Substitutions in a nanobody against a Myxococcota nucleotidyltransferase family protein

The target is a nucleotidyltransferase family protein from Myxococcota: MKLTRLGAVILAAGAGTRLGGVAKALLRRGEQTFLERIVATARTIGLCDAVVVVGPPFGEAVAAHARDLGLRVVDNPDPARGMASSIGLGFAAISTGDSDAAWLWPVDHPDVSAATLRALVAMLDDHGVAQPRYQDRGGHPPLIARALWPALAACEAGTPTAREVIAGADVIALAVDDPGVVRDIDTPEALQA

The starting nanobody, numbered sequentially along its chain: QVQLQESGGGLEQPGGSLRLSCATSGVILDIYLFGWYRQAPGKQRELVATFGPRDETYYADFVEGRFTISRDNAKNTVYLQMNGLRPEDTAVYYCHARNLLATTASDADYWGQGTQVTVSS

Computed backbone of the complex, before any changes:
């Protein structure tokens, strides 16, 4: 079995409007910020490179936090282009490093377990994408093989979108007993859960 | 200043071959993603093939193993070898380069003017 060098593209550009216009990456779950939790979990299974995509209005604060955690930062100065532009910037940046596969990880999924990540790494093999599923719902973070990064980095809104690139790839789905893969923290009620 | 110039298009018969070339200037090949896109009349521009800085490649499903993307760093040229051509491959083919170090999409992407490929029916 070939050792997989793991990277991460963490999507942290967003205002958290349903949470009152806050930087989601800086919200806390217990003693850690969302970003801290994600990085801590990813590091338990080996993480050789990570890029956090930030953007207005909270980009400077999130960037400072990400740098304190030892992460590379990419700024999306035009978030009106939506999540697809952040995915493109993130995969362009991670492509300059030596990772063989990378997590595509929205910052509002801070509760994903290390066991889930280990299982996805084991399942990736020669597939393009390993995606977690919980109770038949597709979840985050998918693990994306480097072969797909050129298409993701080149993606514009339109044909193909980042979603279409991933959906059209050789995707292996793994049923996991981890609700964190489908639980996005976007409301005060979700934050308290 | 980044510039891309395509050549090698033309008229071909079904089953035939063409090699498209994209001459690049103002690029450092190790920090750019390269790709070929195509656009037929009345259709959206669609990705054909890309390759990244570790020579990783991606091909659209419709390519079905018929096309190969490559580069020659000494000549600063990116190629698309097109074999087994079909009438549905008829389109304008565009060379694309993305600066992997760019912080915005508008500063990241460069396009050639296109070269016509026509496959007789």

All structures and outcomes here come from computational prediction, not from an assay.

1. The S106D variant, set against the starting design, is predicted to bind about equally well. Binder S106, in CDR3, has no steady contact, and the aspartate only grazes target P77, so the new charge seems to find no partner. The starting design remains the current lead.

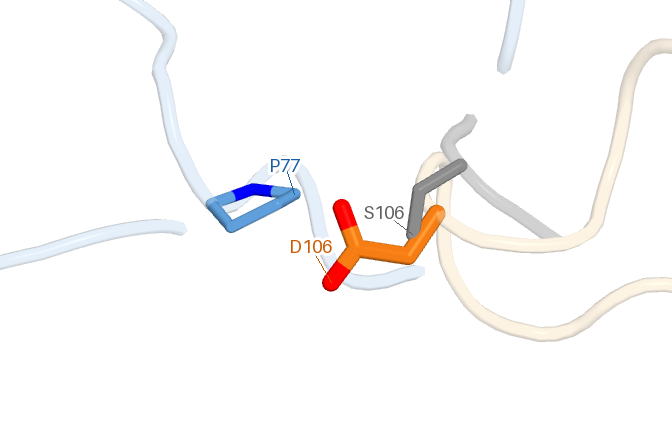
S106D near target P77, with the old binder laid onto the new pose: old side chain gray, new one orange, target residues blue. These views use one predicted model apiece and draw its polar contacts as dashes; the text counts only contacts that most of the models share.

2. For R54G/T57V, predicted affinity falls sharply relative to the current lead. In CDR2, binder R54 hydrogen bonds to the backbone of target D98 and S99 and forms a salt bridge with D100, while binder T57 just brushes target A147. The variant cannot be placed reliably. Losing the arginine beside an acidic loop is the likelier cause, though the substitutions are not separated.

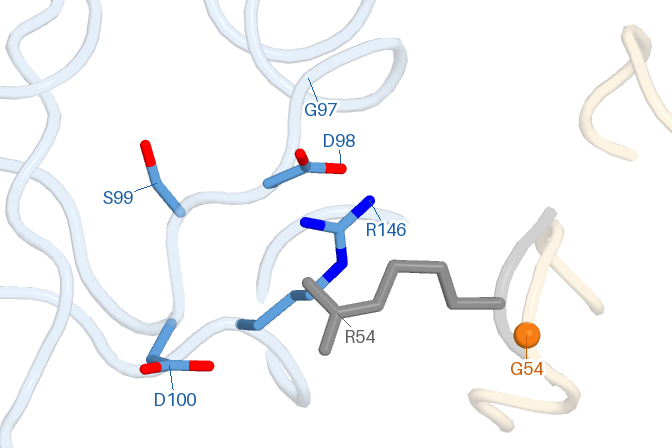
R54G, with target D98, S99, D100 and R146.

3. T104Y sends predicted binding downward. Binder T104, in CDR3, rests against target P77, and with tyrosine there the binding mode becomes uncertain. A large, rigid ring may fit this spot poorly.

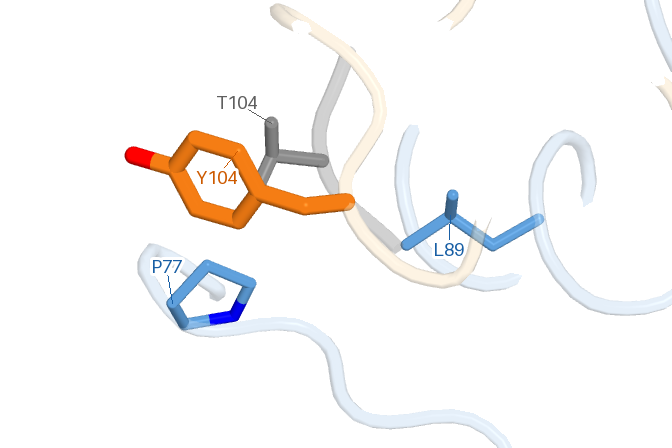
T104Y, with target P77 and L89.

4. The R54P variant is modelled as a much weaker binder than the current lead, and has no dependable pose. Proline can supply neither the hydrogen bonds nor the charge that binder R54 offers the target's D98 to D100 loop. This suggests that the arginine matters, although proline could also distort CDR2.

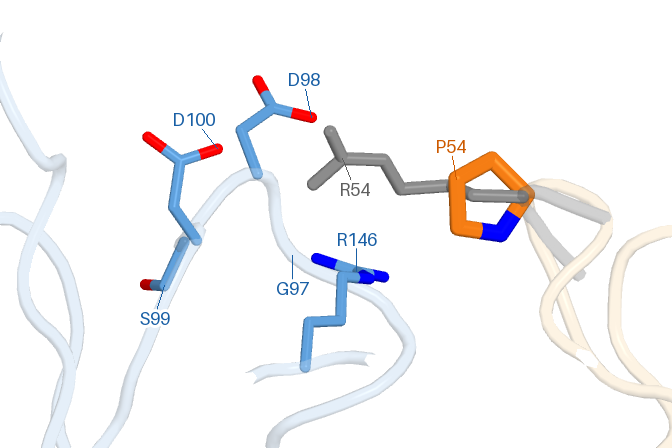
R54P, with target D98, S99, D100 and R146.

5. For L101R, predicted affinity rises. Binder L101, in CDR3, sits against target T96, whereas the arginine makes only glancing contact with it, so the contacts do not explain the gain. This variant becomes the current lead.

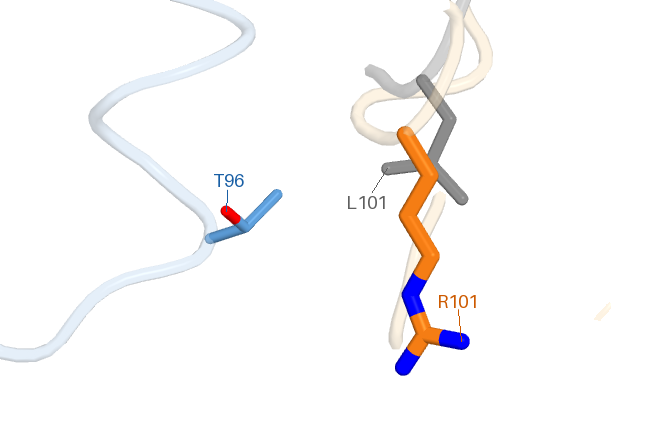
L101R, with target T96.

6. Y58L/R98Q moves predicted binding steeply downward. Binder Y58, in CDR2, lies against target L148 and A151. Binder R98, in CDR3, hydrogen bonds to the backbone of target A153 and forms a salt bridge with E156. The variant has no trustworthy placement, and either substitution or both could be responsible.

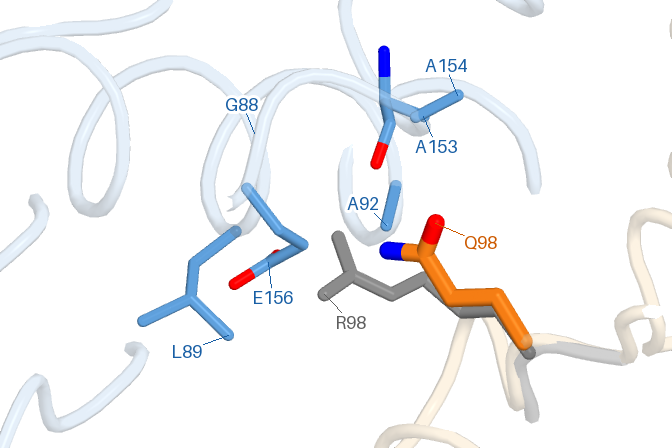
R98Q laid onto the earlier design's pose, with target G88, A92, A153 and E156.

7. The T104S variant is expected to bind about as well as the current lead. Threonine and serine both lightly touch target D75 and L89, so the threonine's methyl group appears dispensable. The lead keeps T104.

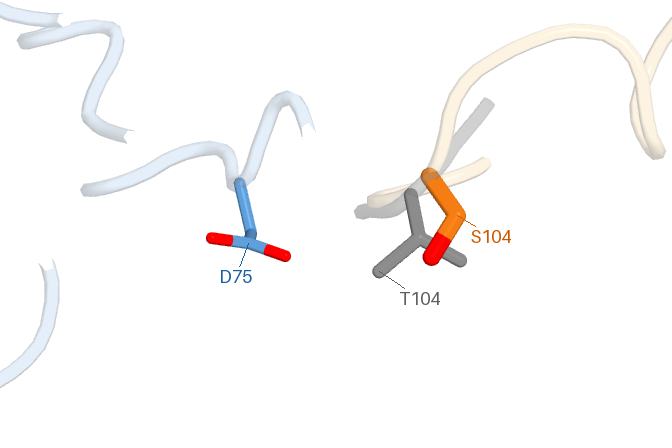
T104S, with target D75.

8. For I31D/S106D, computed affinity rises. Binder position 31, in CDR1, has no steady contact before or after, and D106 only skims target P77. Elsewhere, binder R98 gains packing against target A92, and binder A105 gains a backbone-to-backbone hydrogen bond with target D75. S106D alone is neutral in the starting design, so I31D or the combination may help CDR3 settle indirectly. Both substitutions enter the current lead.

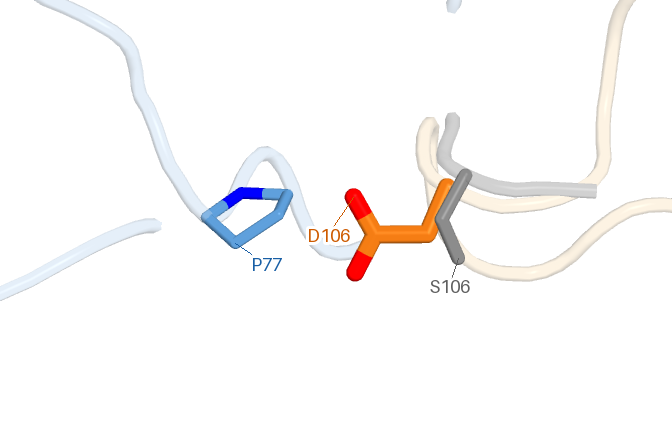
S106D, with target P77.

9. R54K/R98S takes predicted binding far downward. In the lead, binder R54 forms salt bridges with target D98 and D100 and hydrogen bonds to that loop's backbone. Binder R98 bonds to the backbone of target G88 and A153. No reliable pose emerges for the variant. Lysine keeps the charge but lacks arginine's branched set of donors, and serine is much shorter, so either could contribute.

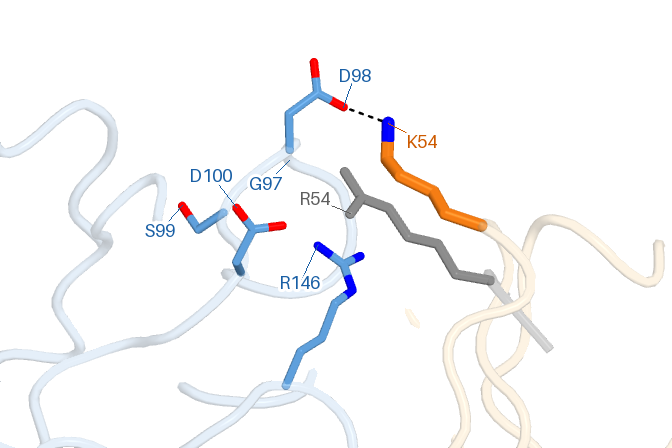
R54K, with target G97, D98, D100 and R146.

10. The E56F/A105V variant is predicted to be a far weaker binder than the current lead. In CDR2, F56 still packs against target R146 and P150 and adds A147, but loses the glutamate's salt bridge to R146. In CDR3, V105 keeps contact with target L89 and adds P77, but loses the backbone hydrogen bond to D75. Extra hydrophobic contact seems a poor trade for these polar links, though neither substitution is isolated.

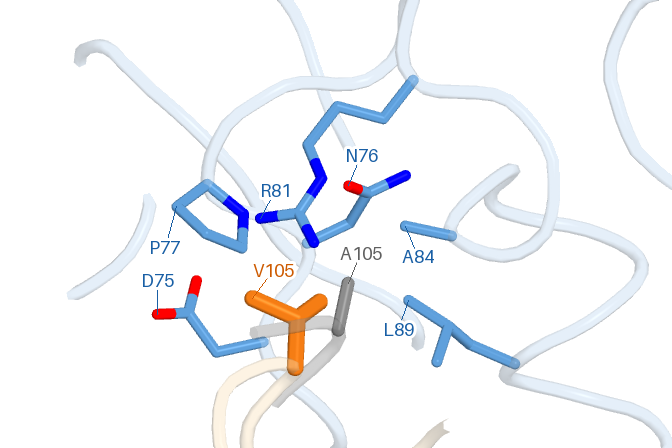
A105V, with target D75, N76, P77 and L89.

11. For Y58L alone, modelled affinity falls. Leucine keeps the contact with target A151 but not L148, and packing shifts elsewhere, with binder L33 and L47 leaving target A154 while binder Y37 and W111 meet target A157. The tyrosine ring probably covers this patch better. The larger drop in variant 6 hints that R98Q carries its own cost, although the backgrounds differ.

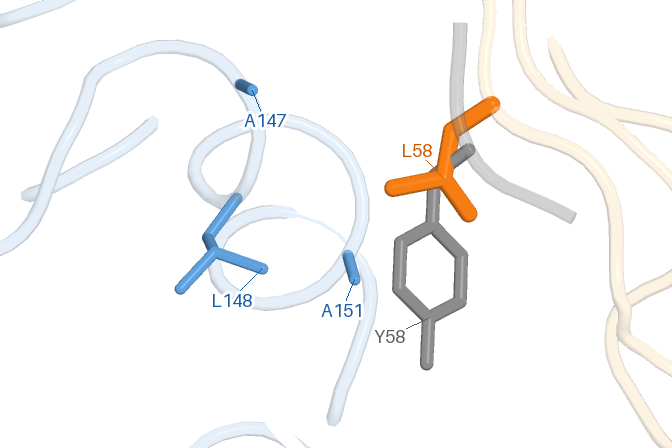
Y58L, with target A147, L148 and A151.

12. P53S/H96T/T104R moves predicted binding upward. Binder R104 forms a salt bridge with target D75, where threonine had a hydrogen bond to the backbone. Binder position 53 in CDR2 still only grazes target S95 and R146, and binder position 96 in CDR3 still has no steady contact. Binder Y37 also gains a hydrogen bond to the backbone of target A157, while binder R54 loses one to target D98. The salt bridge is a plausible contributor, but this variant cannot apportion credit. All three substitutions enter the current lead.

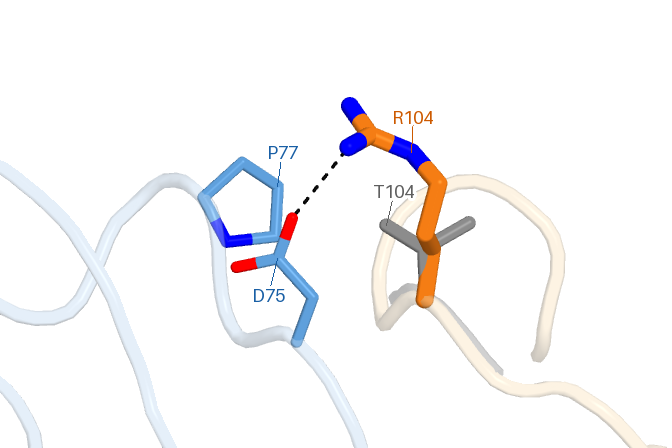
T104R, with target D75 and P77.

13. The R54G/R104S/D106S variant is computed to be a much weaker binder than the current lead. Binder G54 loses the contacts with target G97, D98 and R146, binder S104 gives up the salt bridge to target D75, and binder S106 has no steady contact. Removing two charge pairs at once probably outweighs the one that binder R98 regains with target E156.

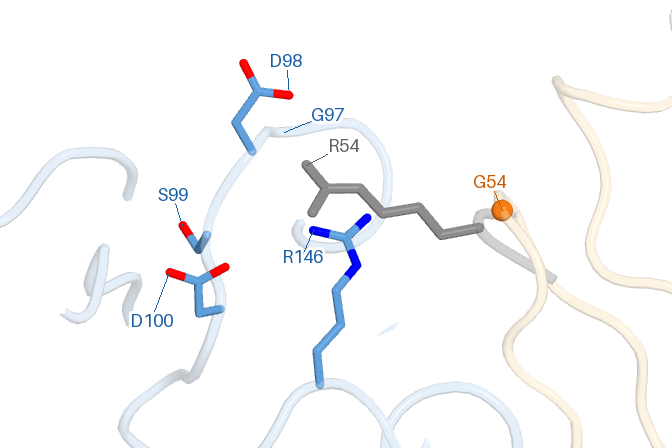
R54G, with target G97, D98, D100 and R146.

14. For L29F/R104Y, predicted affinity falls steeply. Binder position 29, in CDR1, has no steady contact either way, while Y104 lies against target D75 with no charge to pair with it. Binder L33 also loses its packing against target P150, A153 and A154. New hydrogen bonds elsewhere apparently do not compensate, and either substitution could contribute.

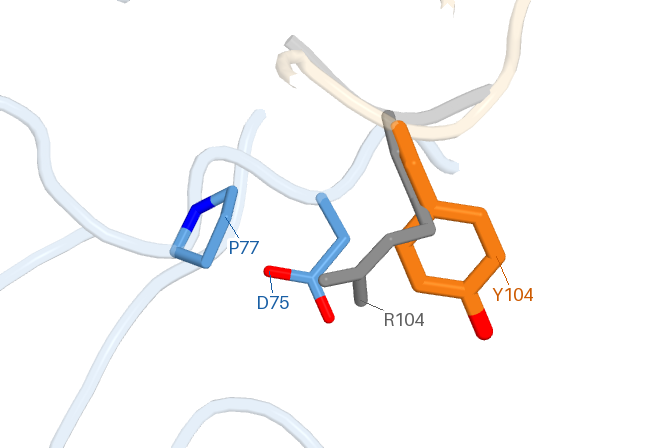
R104Y, with target D75 and P77.

15. N99D/R104Y sends modelled binding sharply downward. Binder position 99, in CDR3, makes no steady contact as either residue. Y104 exchanges the salt bridge for packing against target D75 and P77, and binder L33 and T50 lose contact with target A154. The shared R104Y is the natural suspect, but N99D may matter too.

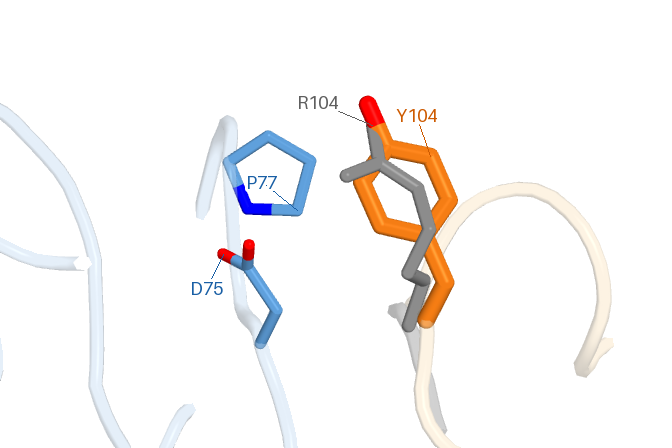
R104Y beside target D75 and P77.

16. The L29F/T96H/R104Y variant is expected to bind far more weakly than the current lead. Binder F29 and H96 have no steady contacts, and Y104 rests on target P77 with the D75 salt bridge gone. Restoring the original histidine therefore does not rescue the pair from variant 14.

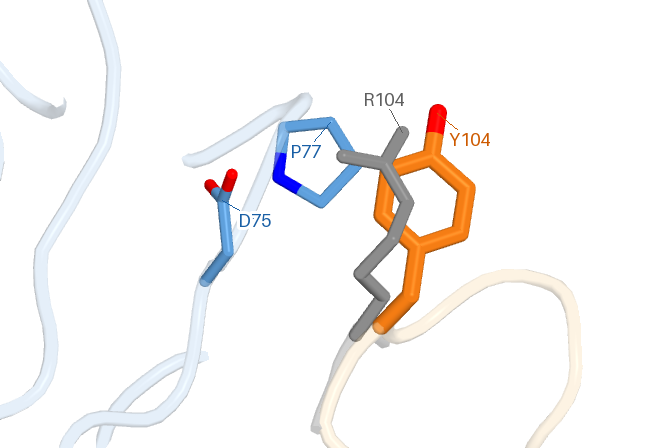
Close-up of R104Y and target D75 and P77.

17. For R104Y alone, predicted affinity falls sharply. Tyrosine cannot reproduce the salt bridge to target D75, and the complex is no longer modelled with confidence. This substitution is enough to give a large loss like those in variants 14 to 16, probably through both the missing charge and the poor fit suggested by variant 3.

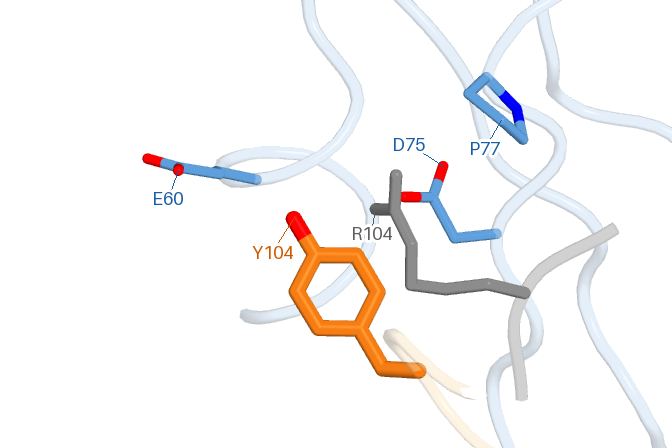
R104Y laid onto the earlier design's pose, with target E60, D75 and P77.

The best design overall is variant 12, which carries I31D/P53S/H96T/L101R/T104R/S106D. It has a confidently modelled interface and is predicted to bind far better than the start: QVQLQESGGGLEQPGGSLRLSCATSGVILDDYLFGWYRQAPGKQRELVATFGSRDETYYADFVEGRFTISRDNAKNTVYLQMNGLRPEDTAVYYCTARNLRATRADDADYWGQGTQVTVSS

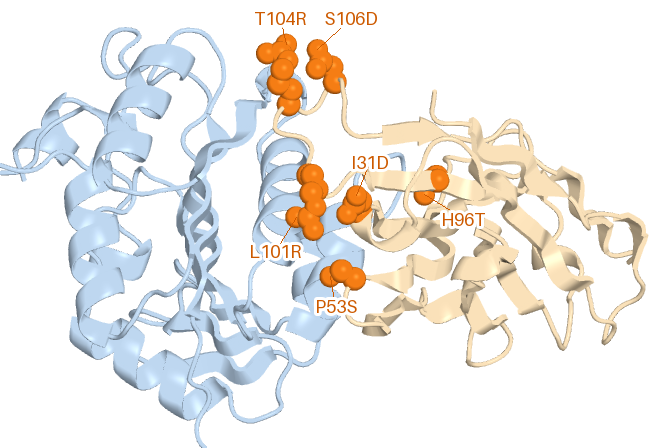
The final complex, with the target pale blue, the binder pale orange and side chains that differ from the start as orange spheres.

The predictions favor a binder that covers the target's alanine-rich surface around P150 to A154 and pairs with the charges nearby. Binder L33, L47, T50 and Y58 supply the packing, with tyrosine preferred over leucine at 58. Framework Y37 and R45 add hydrogen bonds to the target backbone, though neither is varied here.

Around that patch, the favored binder residues are arginine at 54 for the target's acidic D98 loop and arginine at 104 for target D75, both backed by single substitutions. Combined substitutions give more tentative support to binder R98, which reaches the backbone of target G88 and A153, to binder E56 opposite target R146, and to a small residue at binder 105, whose backbone pairs with that of target D75. Binder R101 and the D31/D106 pair are also favored, without a clear explanation in their own contacts.

The predictions argue against glycine or proline at binder 54, tyrosine at 104, and trading the interface's salt bridges and backbone hydrogen bonds for hydrophobic bulk.